Researcher: The target is a GyrI-like domain-containing protein from an unclassified Paenibacillus: MTDSIQPAADPFRRVLRPEIHIVGIEFQAPFTAVYMAKVMIPRLWSELERRRHEIVRQKQAGNSTGVTLSRSKIYRYVAGVEVSHLHEIPQGMVGLTLPACEYAVYTHQGGSDRAETDQTFLWLAEKLRQRGLEPNMTAYSLESRHSGDAQSMDIYIPLLDNAAEGVSP

The starting antibody Fv, numbered sequentially along each chain, is: VH: EVQLVESGGGLVQPGGSLRLSCAASGYTFDDYDYNWVRQAPGKGLEWVGWISPDGQDTTYAADFKRRFTFSLDTSKSTAYLQMNSLRAEDTAVYYCAKDKIIEITFKRFIAVWGQGTLVTVSS VL: DIQLTQSPSSLSASVGDRVTITCSASQDVHFLLNWYQQKPGKAPKVLIYFASYLQSGVPSRFSGSGSGTDFTLTISSLQPEDFATYYCQQSEDLLYTFGQGTKVEIK

The two are predicted to dock like this:
Amino acid sequence: MTDSIQPAADPFRRVLRPEIHIVGIEFQAPFTAVYMAKVMIPRLWSELERRRHEIVRQKQAGNSTGVTLSRSKIYRYVAGVEVSHLHEIPQGMVGLTLPACEYAVYTHQGGSDRAETDQTFLWLAEKLRQRGLEPNMTAYSLESRHSGDAQSMDIYIPLLDNAAEGVSP
Amino acid sequence: EVQLVESGGGLVQPGGSLRLSCAASGYTFDDYDYNWVRQAPGKGLEWVGWISPDGQDTTYAADFKRRFTFSLDTSKSTAYLQMNSLRAEDTAVYYCAKDKIIEITFKRFIAVWGQGTLVTVSS
Amino acid sequence: DIQLTQSPSSLSASVGDRVTITCSASQDVHFLLNWYQQKPGKAPKVLIYFASYLQSGVPSRFSGSGSGTDFTLTISSLQPEDFATYYCQQSEDLLYTFGQGTKVEIK
């Protein structure tokens, strides 16, 4: 046995994020109507782009952040932007505050097609389980796209705070 | 782990009616749709339709929507398939099956099957 | 309705053989194509979900590939317990459909 063999590097990064504030347009549906998401999400983004100027205190102009939560038979998606703090929320929009959290992060190369994006989320979730990490399904997942880089998007899956330190219990 | 037990199968004459039951038990039972799938002797699987866990939404394959009706008793964790105007070609094993939803994307697939109940339509 | 056509309808193989089964969809189902195994007298069980993900407890000799309209189930080295009928099924549409099945028999 050679002692120079290293474990394969993870295909994702682990990143601590501070508290995050999001302002955006929400789609919410029960599990029985979640099939509508593939139609509604592009519509949310079109509306957000039209109304982006109404959102004050954007942290990085032109950046976009989608957040997703699926819990208690409800699917929620918010097409939005990160803001420095919540302020007066434009009519028909919502404000969210996400607690500080560790995320697994993967840079998805390609467009924002819902099927491709969903496939990347599924792939990342499976890689986490292979590493003994568990997604925190009570917290929001994120998808972030920078205005200066339309060909890539960062996918964030929140991690459970396991009592054990590191990746191995 | 979800477990599904079908019951109510048996012998019935053409033109008759029968109600099948699917009792669900286990860990996360009520978040996923109930499917009905049948298999005639020596034949492949044929999807009949599904009912949502709250009973508010149903979808039926075209051949069944006039004669078959789904219902749900959430207090008993039991789904029902009411079959009317039965024909000889309805002879099959009827399976109840539940979807699993991968919550991070809400995509679903049939994950858990009951053992089936035999319906025989014969004069 | 999205029609699924499996090929072949049946095949005979020996223990240790590599077996390949295909499923063609009449419409784009993206990655939402699933594979089931059914042994005589038993309920089906899921092997592969979303084209390529192995269900927990399924041996690694099973694999799936494909996207869009053309999908493949592969058994890399057939075992005695793998003689069964295999079905593809799509969950892209609200109206689920199954392929007609592929029976794998001992040679």
């Amino acid at each position: 046995m050679t002692d120079s063999i290293q474990p394969a590097a993870d295909p994702f990064r682990r990143v601590l994020r501070p508290e995050i504030h999001i302002v955006g347009i929400e789609f919410q549906a029960p599990f029985t109507a979640v099939y509508m998401a593939k139609v509604m999400i592009p519509r949310l983004w079109s509306e957000l782009e039209r109304r982006r100027h109404e959102i004050v205190r954007q942290k990085q102009a032109g950046n976009s952040t989608g957040v997703t939560l699926s819990r208690s038979k409800i699917y929620r998606y918010v097409a939005g932007v990160e803001v420095s703090h919540l302020h007066e929320i434009p009519q028909g929009m919502v404000g969210l505050t996400l607690p500080a959290c560790e995320y697994a992060v993967y840079t998805h190369q390609g467009g924002s097609d819902r099927a491709e994006t969903d496939q990347t989320f599924l792939w990342l979730a499976e890689k986490l389980r292979q590493r003994g990490l568990e997604p925190n399904m009570t917290a929001y997942s994120l998808e972030s796209r920078h205005s200066g880089d339309a060909q890539s998007m960062d996918i964030y899956i929140p991690l459970l705070d396991n009592a054990a330190e590191g990746v191995s219990p | 782990e979800v477990q599904l037990v079908e019951s109510g199968g048996g012998l019935v004459q053409p033109g008759g009616s029968l109600r099948l039951s699917c009792a669900a038990s286990g860990y996360t039972f009520d978040d996923y749709d109930y499917n009905w799938v049948r298999q005639a002797p020596g034949k492949g699987l044929e999807w009949v339709g599904w009912i949502s866990p709250d009973g508010q939404d149903t979808t039926y394959a075209a051949d069944f929507k006039r004669r078959f009706t789904f219902s749900l008793d959430t207090s008993k964790s039991t789904a029902y398939l009411q079959m009317n105007s039965l024909r000889a070609e309805d002879t099959a094993v009827y399976y109840c099956a539940k979807d699993k939803i991968i919550e991070i994307t809400f995509k679903r697939f049939i994950a858990v099957w009951g053992q089936g109940t035999l319906v025989t339509v014969s004069s | 309705d999205i029609q699924l056509t499996q090929s072949p309808s049946s095949l005979s193989a020996s223990v240790g053989d590599r077996v390949t089964i295909t499923c063609s969809a009449s419409q784009d189902v993206h990655f939402l194509l699933n594979w089931y195994q059914q042994k005589p007298g038993k309920a089906p069980k899921v092997l592969i979900y979303f084209a390529s993900y192995l269900q927990s407890g399924v041996p690694s000799r099973f694999s799936g590939s494909g996207s869009g309209t053309d999908f493949t189930l592969t058994i890399s080295s057939l075992q005695p317990e793998d003689f069964a009928t295999y079905y593809c099924q799509q969950s892209e549409d609200l109206l689920y459909t199954f392929g007609q099945g592929t029976k794998v028999e001992i040679k």

Modeller: Every structure here is a computed model of the complex, so the binding outcomes are predictions, not measurements.

Researcher: What does heavy-chain D30→N with light-chain F31→L/Y53→K do?

Modeller: It ranks far worse than its parent, the starting design, and yields no reliable pose. In the parent, light-chain F31 and Y53 lie along the target helix carrying L122, while heavy-chain D30 only grazes target K73. Losing both aromatic rings plausibly weakens that helix contact.

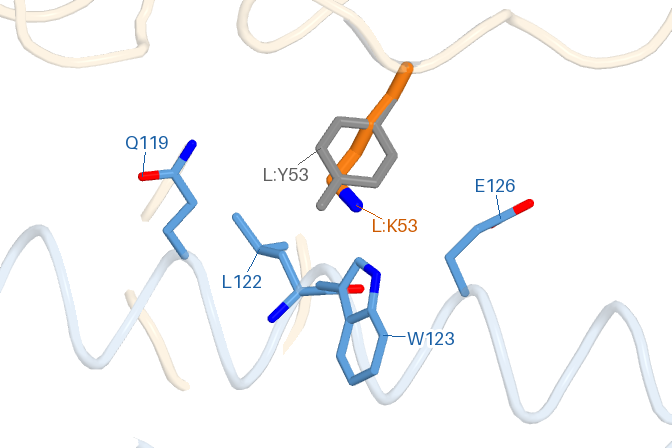
Light-chain Y53→K overlaid on the parent's pose near target L122, W123 and E126, with the old side chain gray, the new one orange and target residues blue. The close-ups each come from a single predicted structure, whose polar contacts are dashed; only those that persist from model to model count as bonds in the text.

Researcher: And heavy-chain E103→P with light-chain Y53→K?

Modeller: Predicted affinity is far lower, again without a dependable pose. Heavy-chain E103 in CDR-H3 hydrogen-bonds through its backbone to target S70, which proline could disrupt. Lysine also gives up the tyrosine's ring against target L122 and E126, so either mutation could be responsible.

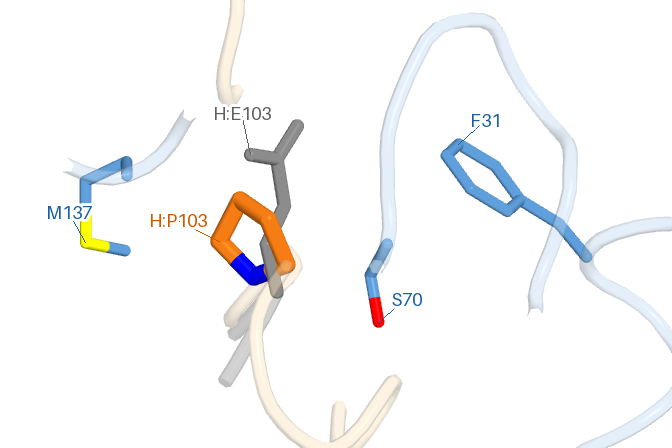
Heavy-chain E103→P with target F31, S70 and M137.

Researcher: What about heavy-chain T105→Y with light-chain F31→W/L94→I?

Modeller: It underperforms badly in silico, and its placement is uncertain. Heavy-chain T105 and light-chain F31 both rest against target D118 and L122, so enlarging them together may crowd the helix. Light-chain L94, which meets target Y35, changes shape too. The starting design remains the parent.

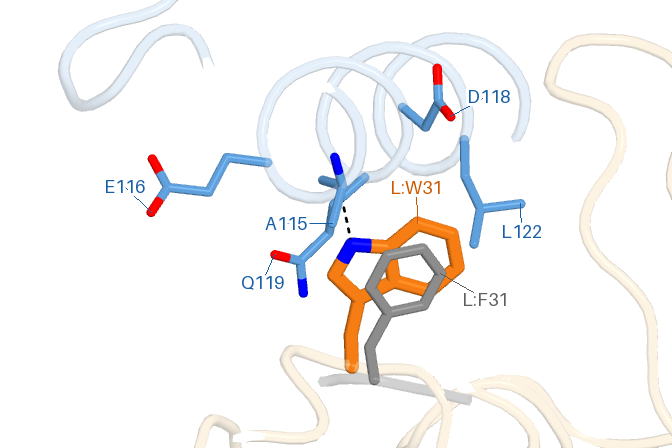
Light-chain F31→W with target A115, D118, Q119 and L122.

Researcher: How does heavy-chain P53→S/E103→R fare?

Modeller: It ranks better and becomes the parent. In CDR-H2, proline only brushed target T32, whereas serine's hydroxyl can hydrogen-bond, and the residue now engages target K73. The arginine keeps the backbone bond to target S70 and lays its long side chain against M137. Either gain could account for the improvement.

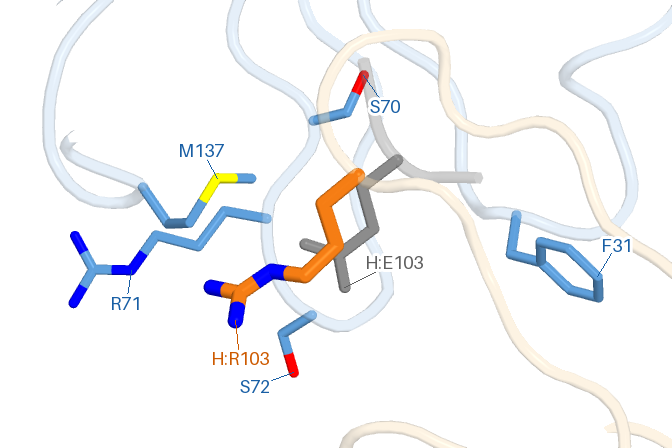
Heavy-chain E103→R with target S70, R71, S72 and M137.

Researcher: What happens with heavy-chain D33→R/I104→V?

Modeller: Predicted affinity drops sharply, and no trustworthy pose emerges. Heavy-chain D33 in CDR-H1 forms a salt bridge with target K73, so arginine would turn attraction into repulsion. Valine also trims the side chain that meets target F121, M137 and I157, though the charge reversal looks the likelier cause.

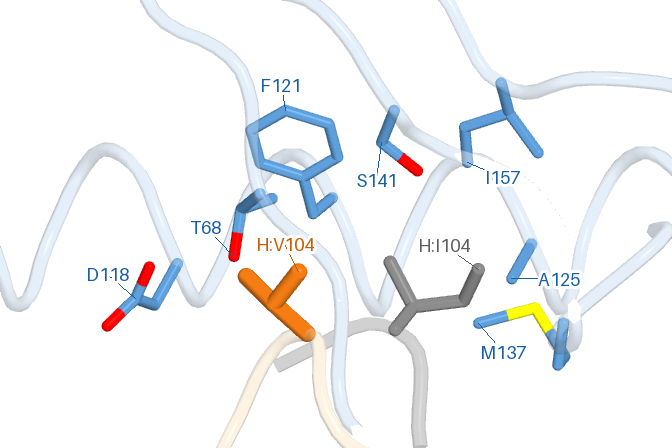
Heavy-chain I104→V with target F121, A125, M137 and I157.

Researcher: And heavy-chain R103→Y with light-chain L94→V?

Modeller: This ranks far worse. Tyrosine preserves the arginine's contacts with target S70 and M137, but the shorter valine lets go of target Y35, and heavy-chain D57 no longer rests on target T32. Those losses may contribute, without clearly explaining so large a fall.

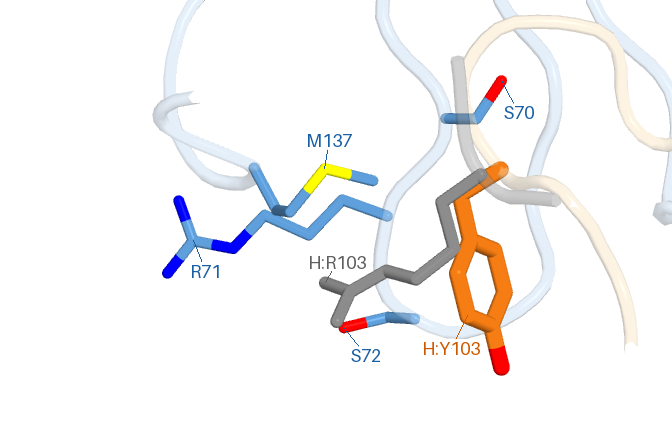
Heavy-chain R103→Y with target S70, R71, S72 and M137.

Researcher: What comes of heavy-chain T105→I/K107→Y with light-chain D93→G?

Modeller: It outperforms the parent in silico and replaces it. Isoleucine keeps threonine's contacts with target D118 and L122 and adds F121, suggesting that nonpolar bulk suits this spot, although heavy-chain I104 loses its own contact with that ring. Tyrosine trades lysine's salt bridge with target D118 for a hydrogen bond and close packing. Light-chain position 93 has no lasting target contact either way.

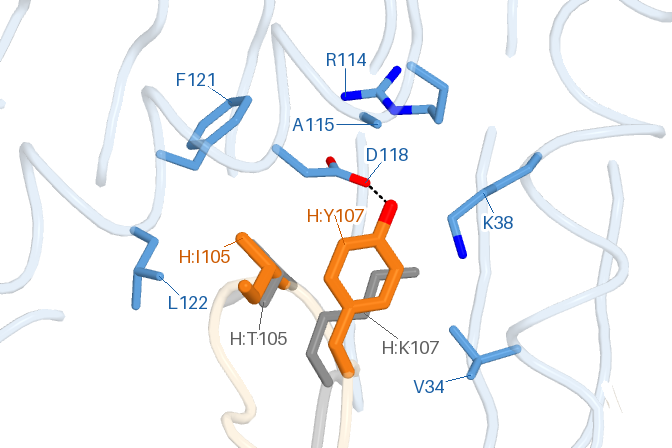
Heavy-chain T105→I/K107→Y with target D118, F121 and L122.

Researcher: What if those heavy-chain positions change again, to I105→Y/Y107→T?

Modeller: The variant ranks much worse and has no convincing pose. Threonine is probably too short to reach target D118 as tyrosine does. Both variants with tyrosine at heavy-chain 105 fare poorly, hinting that a ring is too big beside target F121 and L122, though neither isolates it.

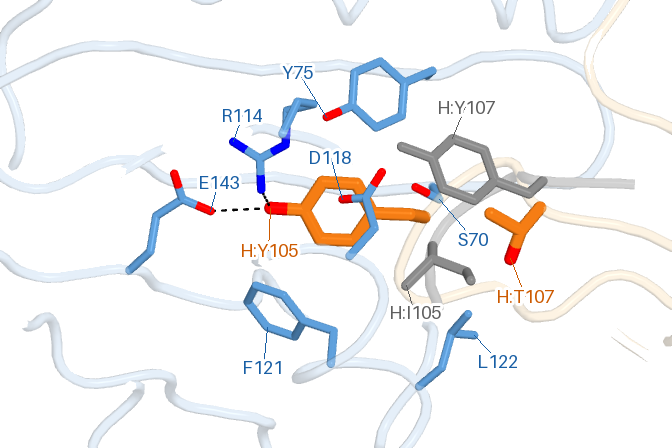
Heavy-chain I105→Y/Y107→T with target D118, F121 and L122.

Researcher: And heavy-chain I102→T/I104→V?

Modeller: Predicted affinity is essentially unchanged, so the parent stays. Threonine sits more fully against target L122. Valine keeps target I157 but exchanges A125 and M137 for P135, while heavy-chain R103 gains a salt bridge to target E134. Valine is tolerable in this setting, which supports suspecting heavy-chain D33→R in the earlier pairing.

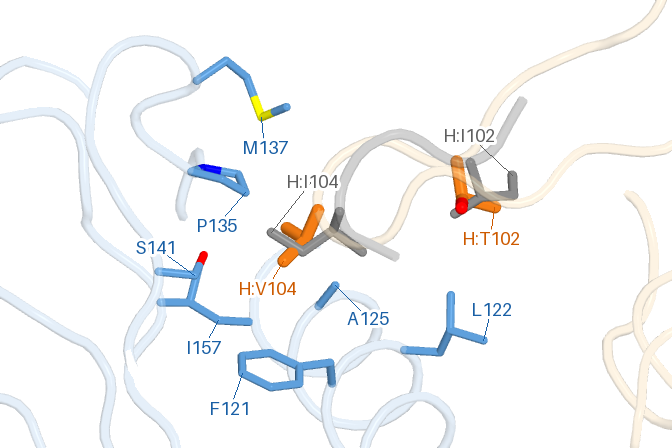
Heavy-chain I102→T/I104→V with target L122, A125, P135, M137 and I157.

Researcher: How about heavy-chain R103→V/I105→L?

Modeller: It underperforms in silico. Valine still touches target M137, but leucine keeps only target D118, losing F121 and L122. Isoleucine's branching may fit that hydrophobic patch better. Heavy-chain D57 also loses its hydrogen bond to target T32, and gains elsewhere apparently fail to compensate.

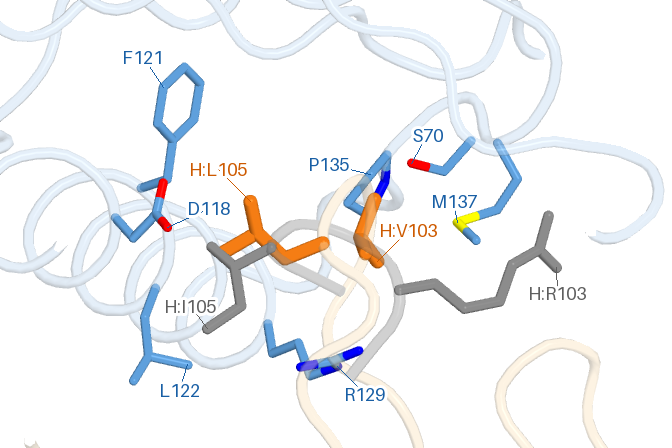
Heavy-chain R103→V/I105→L with target D118, F121, L122 and M137.

Researcher: What does heavy-chain W50→V/I104→V/I105→Q give?

Modeller: Lower predicted affinity. Replacing the large tryptophan in CDR-H2 removes its contact with target T32. Valine at heavy-chain 104 shifts from target M137 and I157 toward F121 and P135, and the polar glutamine loses target L122. Light-chain Y53 also leaves that leucine, so the cost may be spread widely.

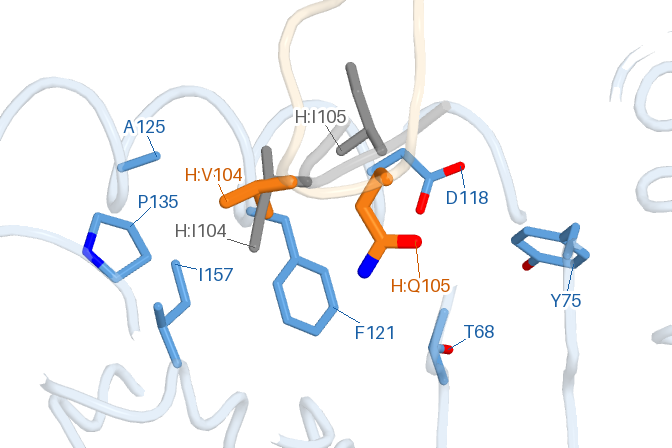
Heavy-chain I104→V/I105→Q with target D118, F121, A125, P135 and I157.

Researcher: And heavy-chain I104→Q with light-chain L94→Y?

Modeller: That ranks worse than the parent. Tyrosine meets target Y35 as leucine did. Glutamine lies against target P135 and I157, giving up A125 and M137. Valine tolerated a similar shift, so the trouble may be a polar amide in nonpolar surroundings, though the light-chain mutation could contribute.

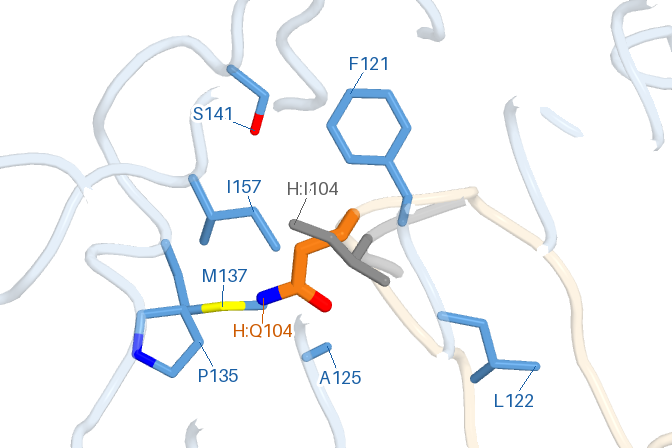
Heavy-chain I104→Q with target A125, P135, M137 and I157.

Researcher: What about heavy-chain S52→D/F106→S?

Modeller: Predicted affinity is higher, making this the new parent. Heavy-chain position 52 only skims target T32, before and after. Serine at heavy-chain 106 loses the phenylalanine's contact with target V34, but keeps F31 and Y75 and hydrogen-bonds to S70. Heavy-chain Y32 and D54 now engage target K73, the latter by a salt bridge. The smaller side chain may let the loops settle more favorably, or the added negative charge may help.

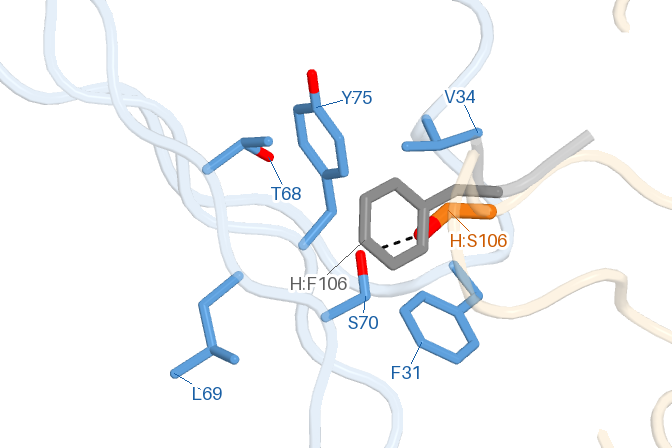
Heavy-chain F106→S with target F31, V34, S70 and Y75.

Researcher: How does heavy-chain D54→Y with light-chain E92→W do?

Modeller: It ranks worse. The rings still touch the target lysines, K73 from the heavy chain and K38 from the light chain, but both salt bridges are gone. Heavy-chain Y32 and S53 also lose their hold on target K73. These lysines seem to favor acidic partners over aromatic bulk.

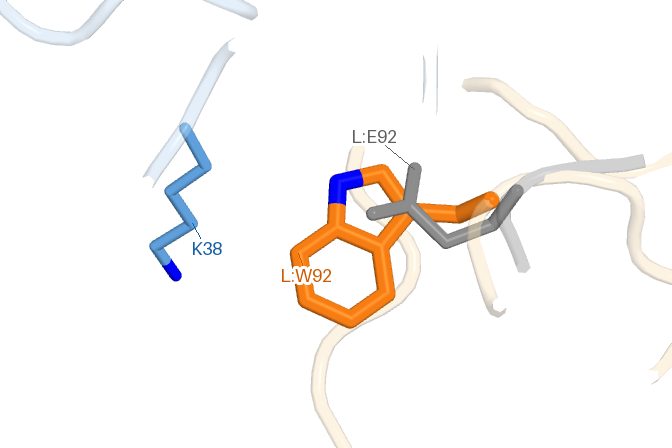
Light-chain E92→W with target K38.

Researcher: And heavy-chain Y32→W/D54→S/R108→Y?

Modeller: This variant underperforms in silico. Tryptophan fails to keep the tyrosine's contacts with target F31 and K73, and serine forfeits the salt bridge to that lysine. Heavy-chain D31 forms one instead, apparently without making up the loss. Heavy-chain position 108 remains marginal to target F31 and T32.

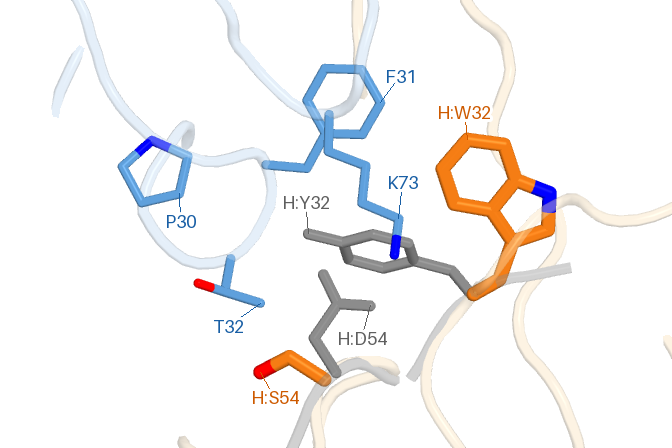
Heavy-chain Y32→W/D54→S with target F31, T32 and K73.

Researcher: What happens with heavy-chain I101→V/S106→G and light-chain L94→E?

Modeller: It ranks better and takes over as parent. Valine still meets target F31, and glutamate still lies against target Y35. Glycine gives up serine's hydrogen bond to target S70 and only brushes its surroundings, but heavy-chain R103 now hydrogen-bonds to S70 and rests against it. Glycine's flexibility may permit that fit, although no mutation here is tested alone.

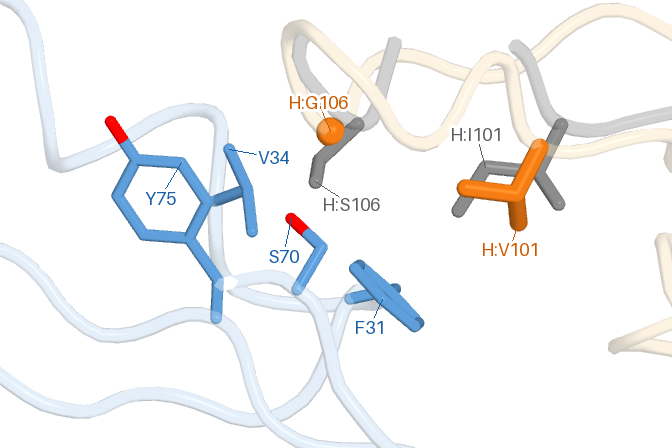
Heavy-chain I101→V/S106→G with target F31, V34, S70 and Y75.

Researcher: And heavy-chain D30→S/Q56→G?

Modeller: It ranks about level with the parent, which is kept. Neither position holds the target before or after, consistent with their tolerating change. Heavy-chain D31 gains contact with target K73 while heavy-chain Y32 loses it, with no evident net effect.

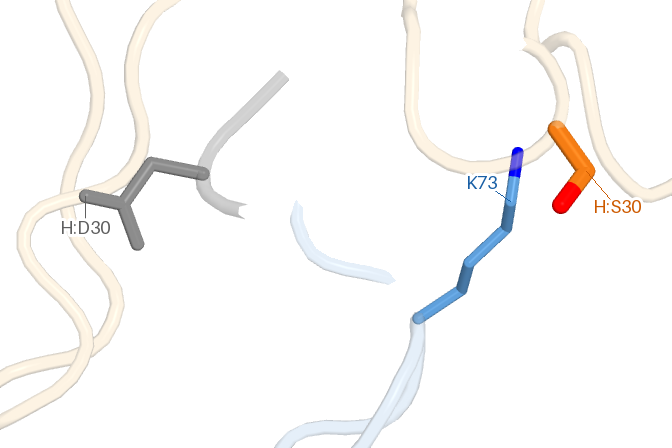
Heavy-chain D30→S near target K73, with the parent overlaid on the variant's pose.

Researcher: Which design is best overall?

Modeller: That last parent, whose predicted affinity is far higher than the starting design's and whose interface is modelled with confidence. It carries heavy-chain S52→D/P53→S/I101→V/E103→R/T105→I/F106→G/K107→Y and light-chain D93→G/L94→E.

Its sequence is: VH: EVQLVESGGGLVQPGGSLRLSCAASGYTFDDYDYNWVRQAPGKGLEWVGWIDSDGQDTTYAADFKRRFTFSLDTSKSTAYLQMNSLRAEDTAVYYCAKDKVIRIIGYRFIAVWGQGTLVTVSS VL: DIQLTQSPSSLSASVGDRVTITCSASQDVHFLLNWYQQKPGKAPKVLIYFASYLQSGVPSRFSGSGSGTDFTLTISSLQPEDFATYYCQQSEGELYTFGQGTKVEIK

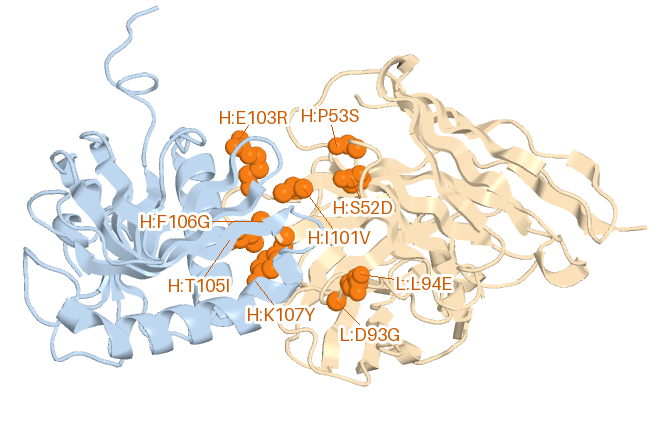
The final complex, with the target pale blue, the binder pale orange and side chains that differ from the start as orange spheres.

Researcher: So what does this target want from a binder?

Modeller: The predictions favor branched, nonpolar side chains at the center of CDR-H3, with heavy-chain I104 against target F121, M137 and I157, and heavy-chain I105 against target D118 and L122. Around them, they favor heavy-chain R103 bonded to target S70, a small residue at heavy-chain 106, and heavy-chain Y107 hydrogen-bonded to target D118. Light-chain F31, F50 and Y53 supply aromatic rings along the same target helix, while heavy-chain Y32, W50 and V101 cover target F31 and T32.

The target's lysines appear to want acidic or hydrogen-bonding partners: heavy-chain S53 and D54 for K73, and light-chain E92 for K38. The predictions argue against removing those charges or placing a positive one near target K73. They also disfavor glutamine at heavy-chain 104 or 105, tyrosine at heavy-chain 105, proline at heavy-chain 103 and lysine at light-chain 53. Since every variant combines mutations, these preferences are inferences.